# Side-chain replacements in a minibinder against a Sel1 repeat protein

The target was a Sel1 repeat family protein from Gammaproteobacteria. Its binding site was mostly helical, with a patch of nonpolar side chains bordered by glutamates and by a polar stretch leading into a loop.

Target sequence: MKITHTLSALALGSLLTMAMPASADYATGIAAYEAGDYQQALLAFEVDANNGHARAQERLGNMYRTGQGTRPDPVVAIKWLTLAYTNGLRSTLPTLETLRESITEAQLVEGEQMALSWLEDANRIVFADDDTDALYDAQGF

Starting binder sequence: MTIEELKKEIEETIEKMKEIDPELAEKAQKPYDKHVKEPNEDIKSPRLLLLLYNLNHDYKEKIKQ

Co-folded model of the target and the binder:
């Protein structure tokens, strides 16, 4: 599978060009999005969103809301936009409020519950270290 | 955690927030007052839990700086 390395990086293999994008899935997602490759953008943003990156969560939520690279899915959009807000990106609130007005209460509740499930899993899985467990306990859950 | 324990935790955190950022505490109080009046427990509990997550995040950011 070393061929896929050289395909994406040309044969330069040099330290500069190859080392750049390895863990910057948000930047990869932005580049794909601007190129109109929305399916690739979704995949890239999903990696960072699952790591708790609030701006990637906002991007992913907006893509599901508008159907970019996927069928429109307001429940999944509620999940990711709620998580972006909860993870500190308070600027998502106007989009969240508008979306809440355009869907059913059952859809809203489902998306909110998916966001909660993500928070519980991430606090347990991502922070299997003592710090994450302490943070989760300090929040009273 | 019971709904009563959850409500107590939110109220205590809002009171602590009032001491360091009263405007932010007010922003938490308004949705709290709405959510505690929700008659459907399947809606009330998740929304109070999300509120507590939001409130704890804001409180931790304030006491760090």
């Amino acid at each position: 599978m070393k061929i896929t390395h050289t395909l994406s990086a040309l044969a330069l293999g040099s330290l500069l060009t190859m080392a750049m994008p390895a863990s910057a899935d948000y930047a990869t997602g932005i580049a794909a999005y601007e190129a109109g490759d929305y399916q690739q953008a979704l995949l890239a943003f999903e990696v960072d969103a699952n790591n708790g990156h609030a701006r990637a969560q906002e991007r992913l939520g907006n893509m599901y809301r508008t159907g970019q690279g996927t069928r429109p899915d307001p429940v999944v959009a509620i999940k990711w936009l709620t998580l972006a807000y909860t993870n500190g990106l308070r600027s998502t609130l106007p989009t969240l409020e508008t979306l809440r007005e355009s869907i059913t209460e059952a859809q809203l509740v489902e998306g909110e519950q998916m966001a909660l499930s993500w928070l519980e899993d991430a606090n347990r899985i991502v922070f299997a270290d003592d710090d994450t467990d302490a943070l989760y306990d300090a929040q009273g859950f | 955690m019971t709904i009563e324990e959850l409500k107590k935790e939110i109220e205590e955190t809002i009171e602590k927030m009032k001491e360091i950022d009263p405007e932010l505490a007010e922003k938490a109080q308004k949705p709290y007052d709405k959510h505690v009046k929700e008659p459907n427990e399947d809606i009330k509990s998740p929304r109070l839990l999300l509120l507590l997550y939001n409130l704890n995040h804001d409180y931790k950011e304030k006491i760090k700086q």

The 65-residue binder met this site through its third helix. Its Arg47 formed salt bridges with target Glu105 and Glu112, while Leu49, Leu50 and Tyr53 gathered around target Leu116. Farther along, Asn54, His57 and Asp58 faced the target stretch from Tyr85 to Arg90.

All structures and binding effects described here were computed, and none was tested by experiment. Each variant carried replacements in the binder and was compared with its parent, the best design up to that point.

## Lys for Arg47, His for Leu50 and Leu52

Lysine in place of Arg47, with histidines in place of Leu50 and Leu52, was predicted to weaken binding greatly. No reliable complex emerged. In the parent, Arg47 paired with the glutamates, Leu50 lay against target Thr82, Glu112 and Leu116, and Leu52 made no lasting contact. Disturbing either of the first two could explain the loss.

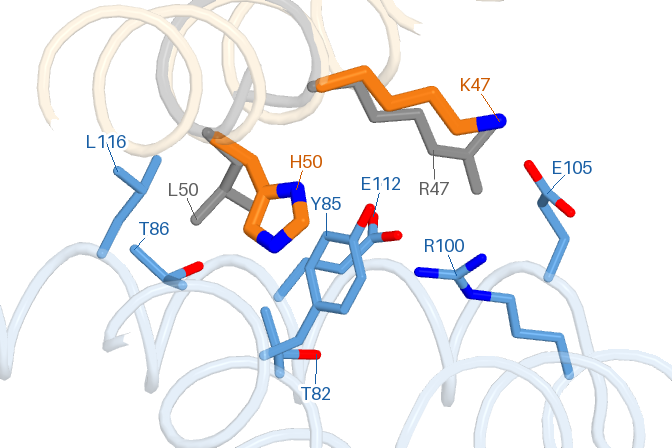
Lys47 and His50 overlaid on the parent's pose near target Thr82, Glu105, Glu112 and Leu116, with old side chains gray, new ones orange and target residues blue. Here and below, any dashes link polar atoms that lie close in one sampled model; the text counts only contacts that most of the models share.

## Ser for Leu49, Asn for His57

Serine in place of Leu49 and asparagine in place of His57 left predicted binding about the same, and the parent was kept. Ser49 still touched target Leu116. Position 57 traded contact with target Asn87 for a hydrogen bond to the Thr86 backbone, and the binder shifted, bringing Tyr53 against target Asn123.

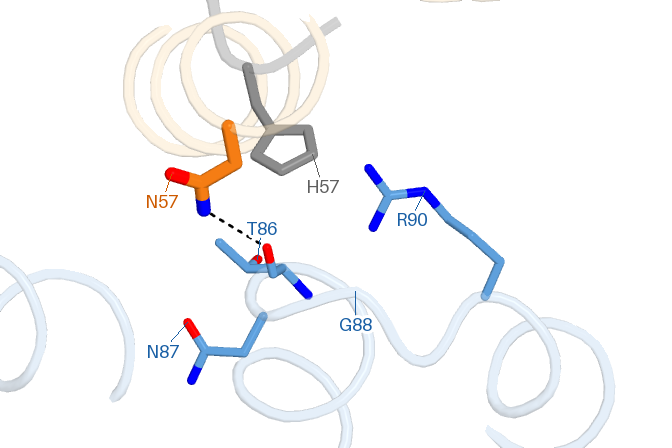
Asparagine in place of His57, beside target Thr86, Asn87, Gly88 and Arg90.

## Leu for Pro46, Ala for Asn54

With leucine in place of Pro46 and alanine in place of Asn54, the variant far outperformed its parent in silico and succeeded it. Proline had touched only target Gln113, whereas leucine also reached Glu112 and Leu116. Ala54 stayed against target Thr86 but gave up asparagine's hydrogen bonds, and in the adjusted pose Leu50 gained target Ala115. Broader nonpolar contact and alanine's preference for helices may have outweighed the lost polar bonds, although neither replacement was tested alone.

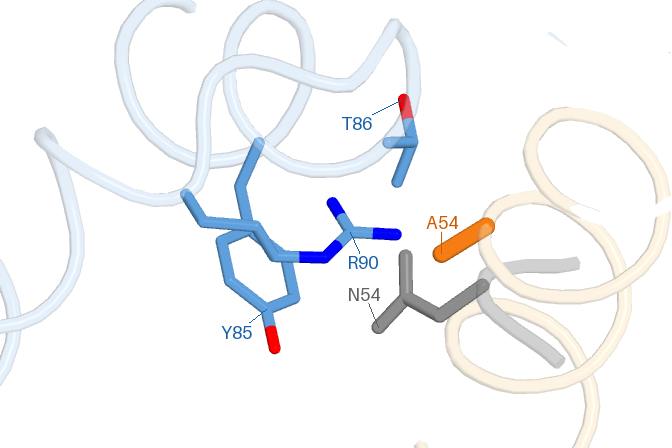
Alanine in place of Asn54, with target Tyr85, Thr86 and Arg90.

## Ser for Lys27, Phe for Ala28, Tyr for His57

Serine in place of Lys27, phenylalanine in place of Ala28 and tyrosine in place of His57 were together computed to be favorable, and were carried forward. Two previously unengaged positions on the second helix now reached the target: Ser27 hydrogen-bonded to Arg90, and Phe28 grazed Tyr85. Tyr57 kept histidine's contact with target Asn87 and its hydrogen bond to that residue's backbone, and added Gly88. Any of these additions might have contributed.

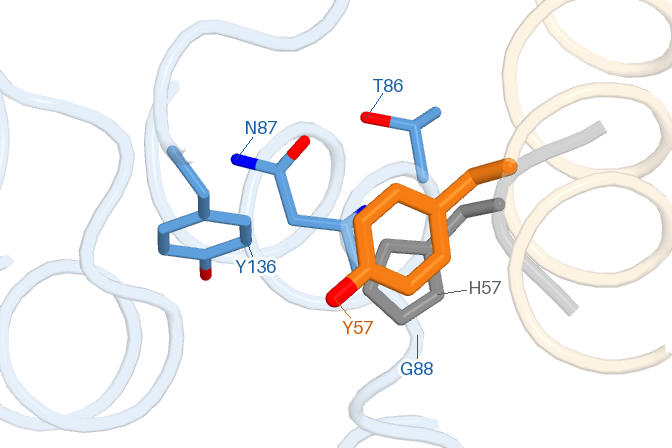
Tyrosine in place of His57, near target Thr86, Asn87, Gly88 and Tyr136.

## Gln for Leu24, Glu for Leu49

Little change in binding was expected from glutamine in place of Leu24 and glutamate in place of Leu49, and neither was retained. Position 24 lost its contact with target Arg90. Glu49 still rested on target Leu116 but sat near the like charge of Glu120, so position 49 appeared fairly tolerant.

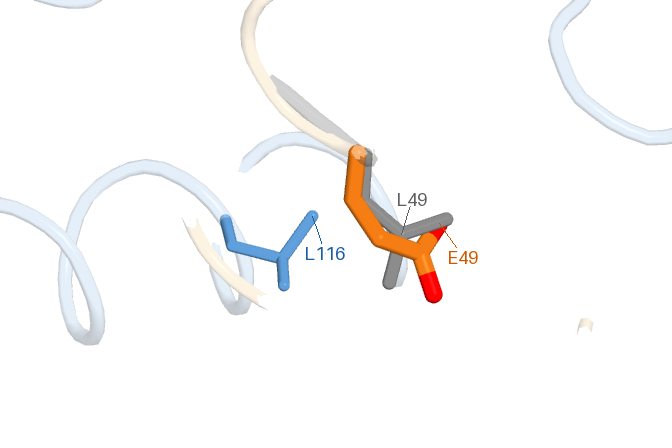
Glutamate in place of Leu49, beside target Leu116.

## Phe for Ser27, Thr for Leu46

Phenylalanine in place of Ser27 and threonine in place of Leu46 were computed to be roughly neutral, leaving the parent unchanged. Phe27 exchanged serine's hydrogen bond for packing against target Tyr85, Arg90 and Leu93, while Thr46 kept all of leucine's partners. As the binder moved, Tyr53 left target Leu116 and Tyr57 lost its hydrogen bond. Gains and losses may have canceled.

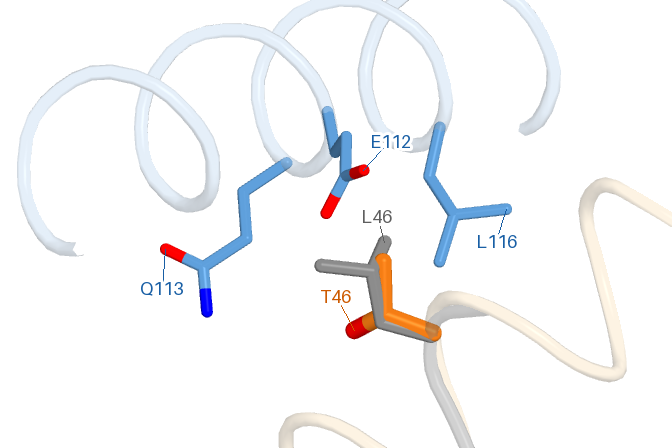
Threonine in place of Leu46 near target Glu112, Gln113 and Leu116, with the parent overlaid on the new pose.

## Trp for Ala54, Met for Lys64

Tryptophan in place of Ala54, with methionine in place of Lys64, was expected to hurt binding severely. The variant could not be placed on the target with confidence. Lys64 had made no regular contact, whereas Ala54 sat against target Tyr85 and Thr86, so the likelier cause was an indole ring too bulky for that space.

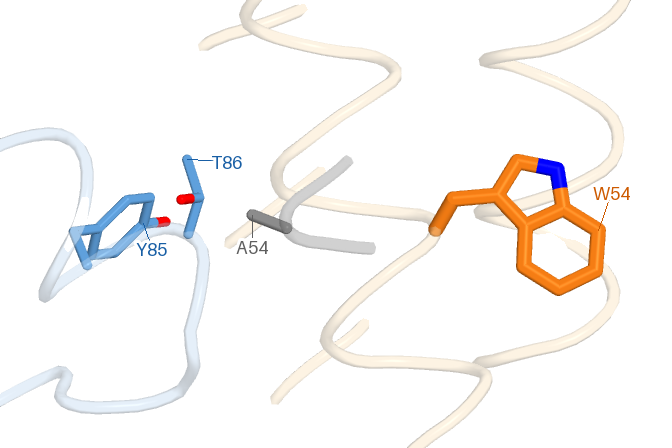
Tryptophan in place of Ala54, overlaid on the parent's pose beside target Tyr85 and Thr86.

## Arg for Lys60 and Lys64

A variant with arginines in place of Lys60 and Lys64 roughly matched the parent in silico and was not kept. Neither lysine had steadily engaged the target. Although the pose moved, Arg60 only brushed target Thr132 and Arg64 remained free, consistent with charge-preserving changes outside the main interface.

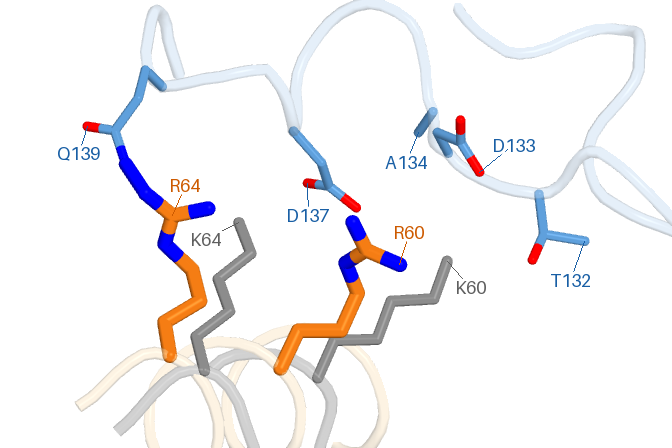
Arginines in place of Lys60 and Lys64, with target Thr132, Asp133 and Asp137.

## Trp for Tyr53, Ile for Tyr57

Tryptophan in place of Tyr53 and isoleucine in place of Tyr57 were computed to be strongly unfavorable. Trp53 still met target Leu119 and Asn123 but lost Leu116 and the hydrogen bond to Asn123. Ile57, whose side chain cannot form hydrogen bonds, only skimmed target Thr86 and Asn87. Ala54 also parted from target Tyr85 as the binder shifted, suggesting that this whole stretch of helix fitted less well.

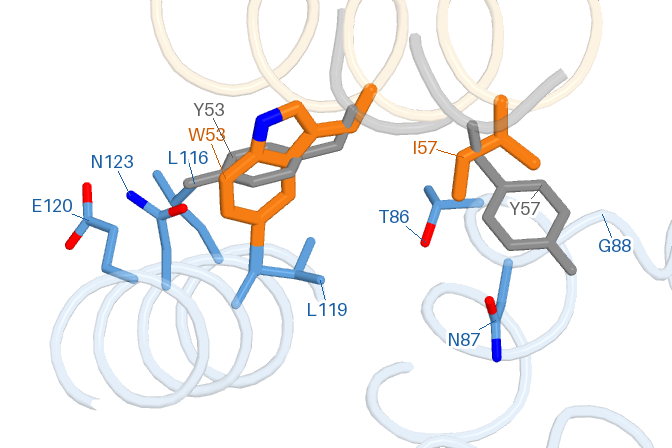
Trp53 and Ile57 in place of tyrosines, with target Asn87, Leu116, Leu119 and Asn123.

## His for Leu24, Val for Arg47

Histidine in place of Leu24 and valine in place of Arg47 were predicted to weaken binding sharply. No dependable pose was found. Short, uncharged valine could not reproduce the salt bridges to target Glu105 and Glu112. This probably mattered more than Leu24, whose contact with target Arg90 had been lost earlier without evident cost.

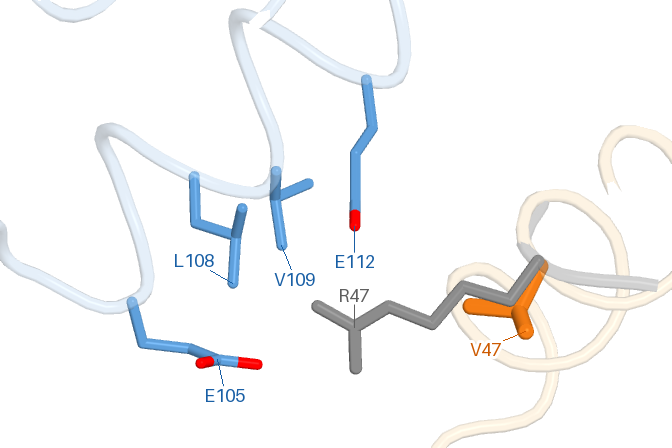
Valine in place of Arg47, overlaid on the parent's pose near target Glu105, Leu108, Val109 and Glu112.

## Lys for Arg47, Leu for Tyr57

The variant with lysine in place of Arg47 and leucine in place of Tyr57 badly underperformed in silico. Its position on the target was uncertain. Lysine kept the charge but lacked the broad guanidinium group that may let arginine span both glutamates. Leucine also removed the side-chain hydrogen bond to the target's Asn87 backbone, so the loss could not be assigned to either alone.

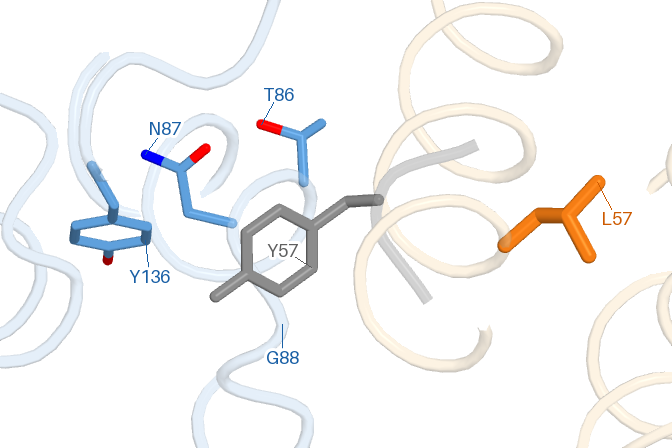
Leucine in place of Tyr57, overlaid on the parent's pose near target Thr86, Asn87 and Gly88.

## Ser for Leu49, His for Tyr57

Serine in place of Leu49, with histidine in place of Tyr57, was predicted to strengthen binding, and this variant became the parent. Ser49 maintained contact with target Leu116. The restored His57 lay against target Asn87 and hydrogen-bonded to its backbone, but no longer reached Gly88. These contacts did not explain the gain, though they suggested that touching Gly88 was dispensable.

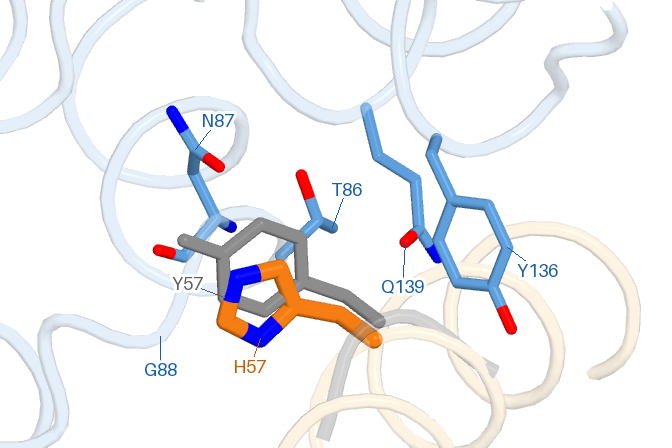
Histidine in place of Tyr57, with target Thr86, Asn87 and Gly88.

## Tyr for Phe28, Trp for Tyr53, Gln for His57

Tyrosine in place of Phe28, tryptophan in place of Tyr53 and glutamine in place of His57 were expected to hurt binding. In a shifted pose, position 28 remained marginal. Trp53 kept target Leu119 and gained Asn123 but left Thr86 and Leu116, while Gln57 touched target Asn87 without the hydrogen bond. The losses resembled those of the earlier Trp53 variant, which had also altered position 57.

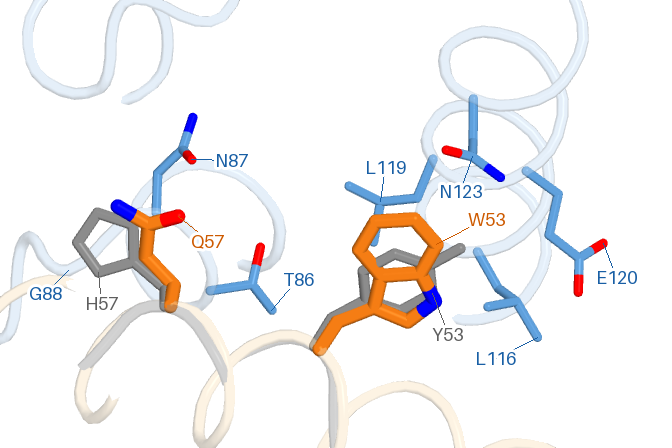
Tryptophan in place of Tyr53 and glutamine in place of His57, with target Thr86, Asn87, Leu116, Leu119 and Asn123.

## Leu for His57, Tyr for Lys60

Binding was predicted to weaken greatly with leucine in place of His57 and tyrosine in place of Lys60. Modeling gave no trustworthy arrangement. Since Lys60 had no stable partner, the more plausible cause was a nonpolar side chain facing the backbone of target Asn87.

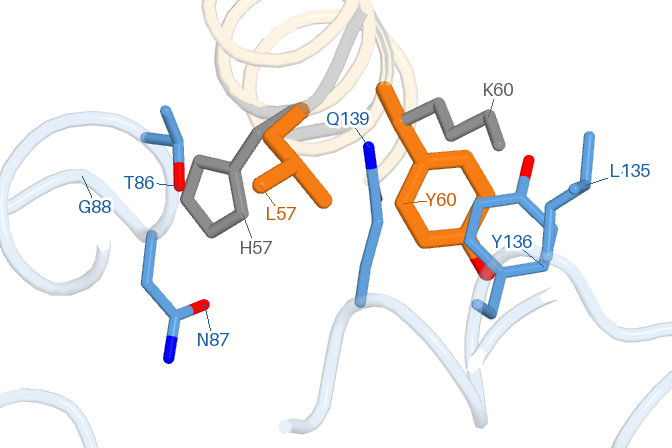
The Leu57 and Tyr60 replacements overlaid on the parent's pose, with target Asn87, Leu135, Tyr136 and Gln139.

## Tyr for Arg47, Arg for His57, His for Lys60

Tyrosine in place of Arg47, arginine in place of His57 and histidine in place of Lys60 were computed to be highly unfavorable. The binding mode was unresolved. Tyrosine removed the charge that had paired with the target glutamates, and the long Arg57 may have fitted poorly against target Asn87.

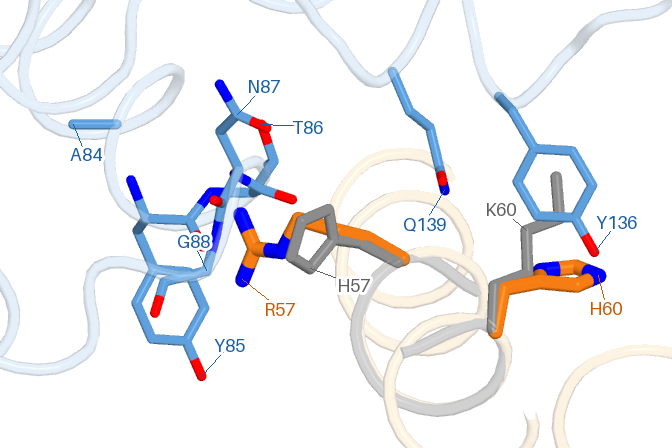
The Arg57 and His60 replacements overlaid on the parent's pose, with target Thr86, Asn87, Gly88 and Tyr136.

## Leu for Phe28, Tyr for Leu46, Leu for Arg47

With leucine in place of Phe28, tyrosine in place of Leu46 and leucine in place of Arg47, the binder underperformed by a wide margin in silico. No convincing complex formed. Phe28 had made only glancing contact, so the missing salt bridges were a likelier cause, perhaps compounded by Tyr46 crowding target Glu112, Gln113 and Leu116.

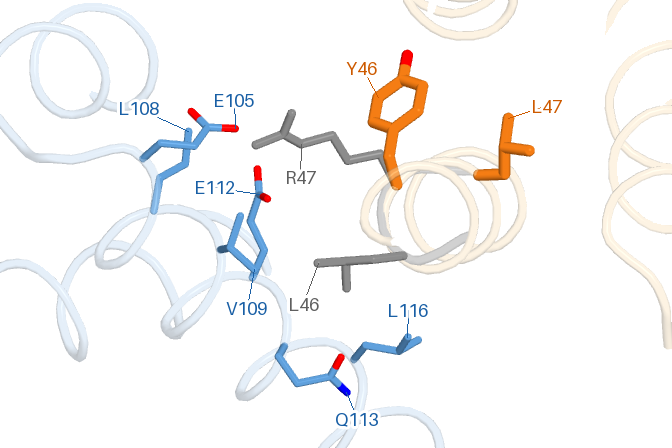
The Tyr46 and Leu47 replacements overlaid on the parent's pose, with target Glu105, Glu112, Gln113 and Leu116.

## Val for Ala54, Ser for His57

Valine in place of Ala54 and serine in place of His57 were predicted to weaken binding. Val54 retained target Tyr85 and Thr86, but Ser57 lost Asn87 and scarcely reached Thr86. Packing also lapsed between Arg47 and target Glu112, Leu50 and target Ala115, and Tyr53 and target Thr86. Branched valine may have hindered close approach, while serine seemed too short to substitute for histidine.

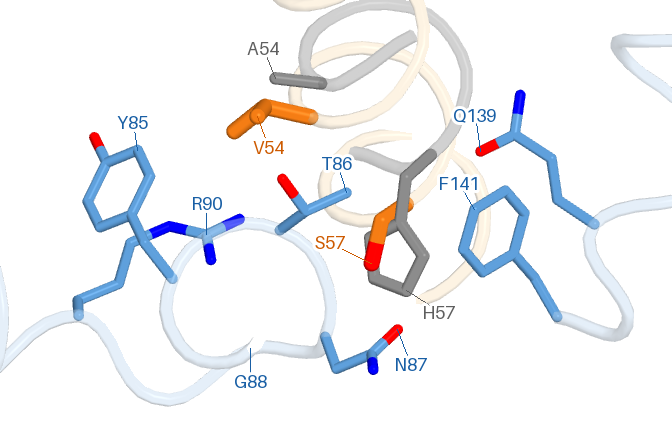
Valine in place of Ala54 and serine in place of His57, with target Tyr85, Thr86 and Asn87.

## The best design and the target's preferences

The best design arose from serine in place of Leu49 and histidine in place of Tyr57. It differed from the start by Ser27, Phe28, Leu46, Ser49 and Ala54, far outperformed it in silico, and had a confidently modeled interface.

Final binder sequence: MTIEELKKEIEETIEKMKEIDPELAESFQKPYDKHVKEPNEDIKSLRLSLLLYALNHDYKEKIKQ

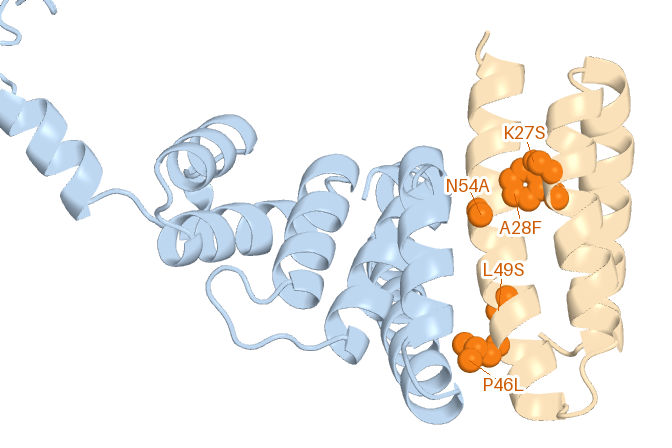
The final complex, with the target pale blue, the binder pale orange and side chains differing from the start as orange spheres.

The predictions favored a helix with a nonpolar center between polar anchors. Leu46, Leu50 and Tyr53 surrounded target Leu116, and Ile43 covered target Val109. At one end, Arg47 bridged target Glu105 and Glu112. At the other, a small Ala54 fitted against target Tyr85 and Thr86, and a hydrogen-bonding ring at position 57, histidine in the best design, engaged the target's Asn87 backbone. Position 49 accepted polar side chains, and positions 24, 27, 60 and 64 appeared less demanding.

The predictions disfavored every variant lacking Arg47, even those with lysine, as well as those with tryptophan at 53, valine or tryptophan at 54, or leucine or isoleucine at 57. Because replacements always came in combination, these preferences for individual positions remained inferences.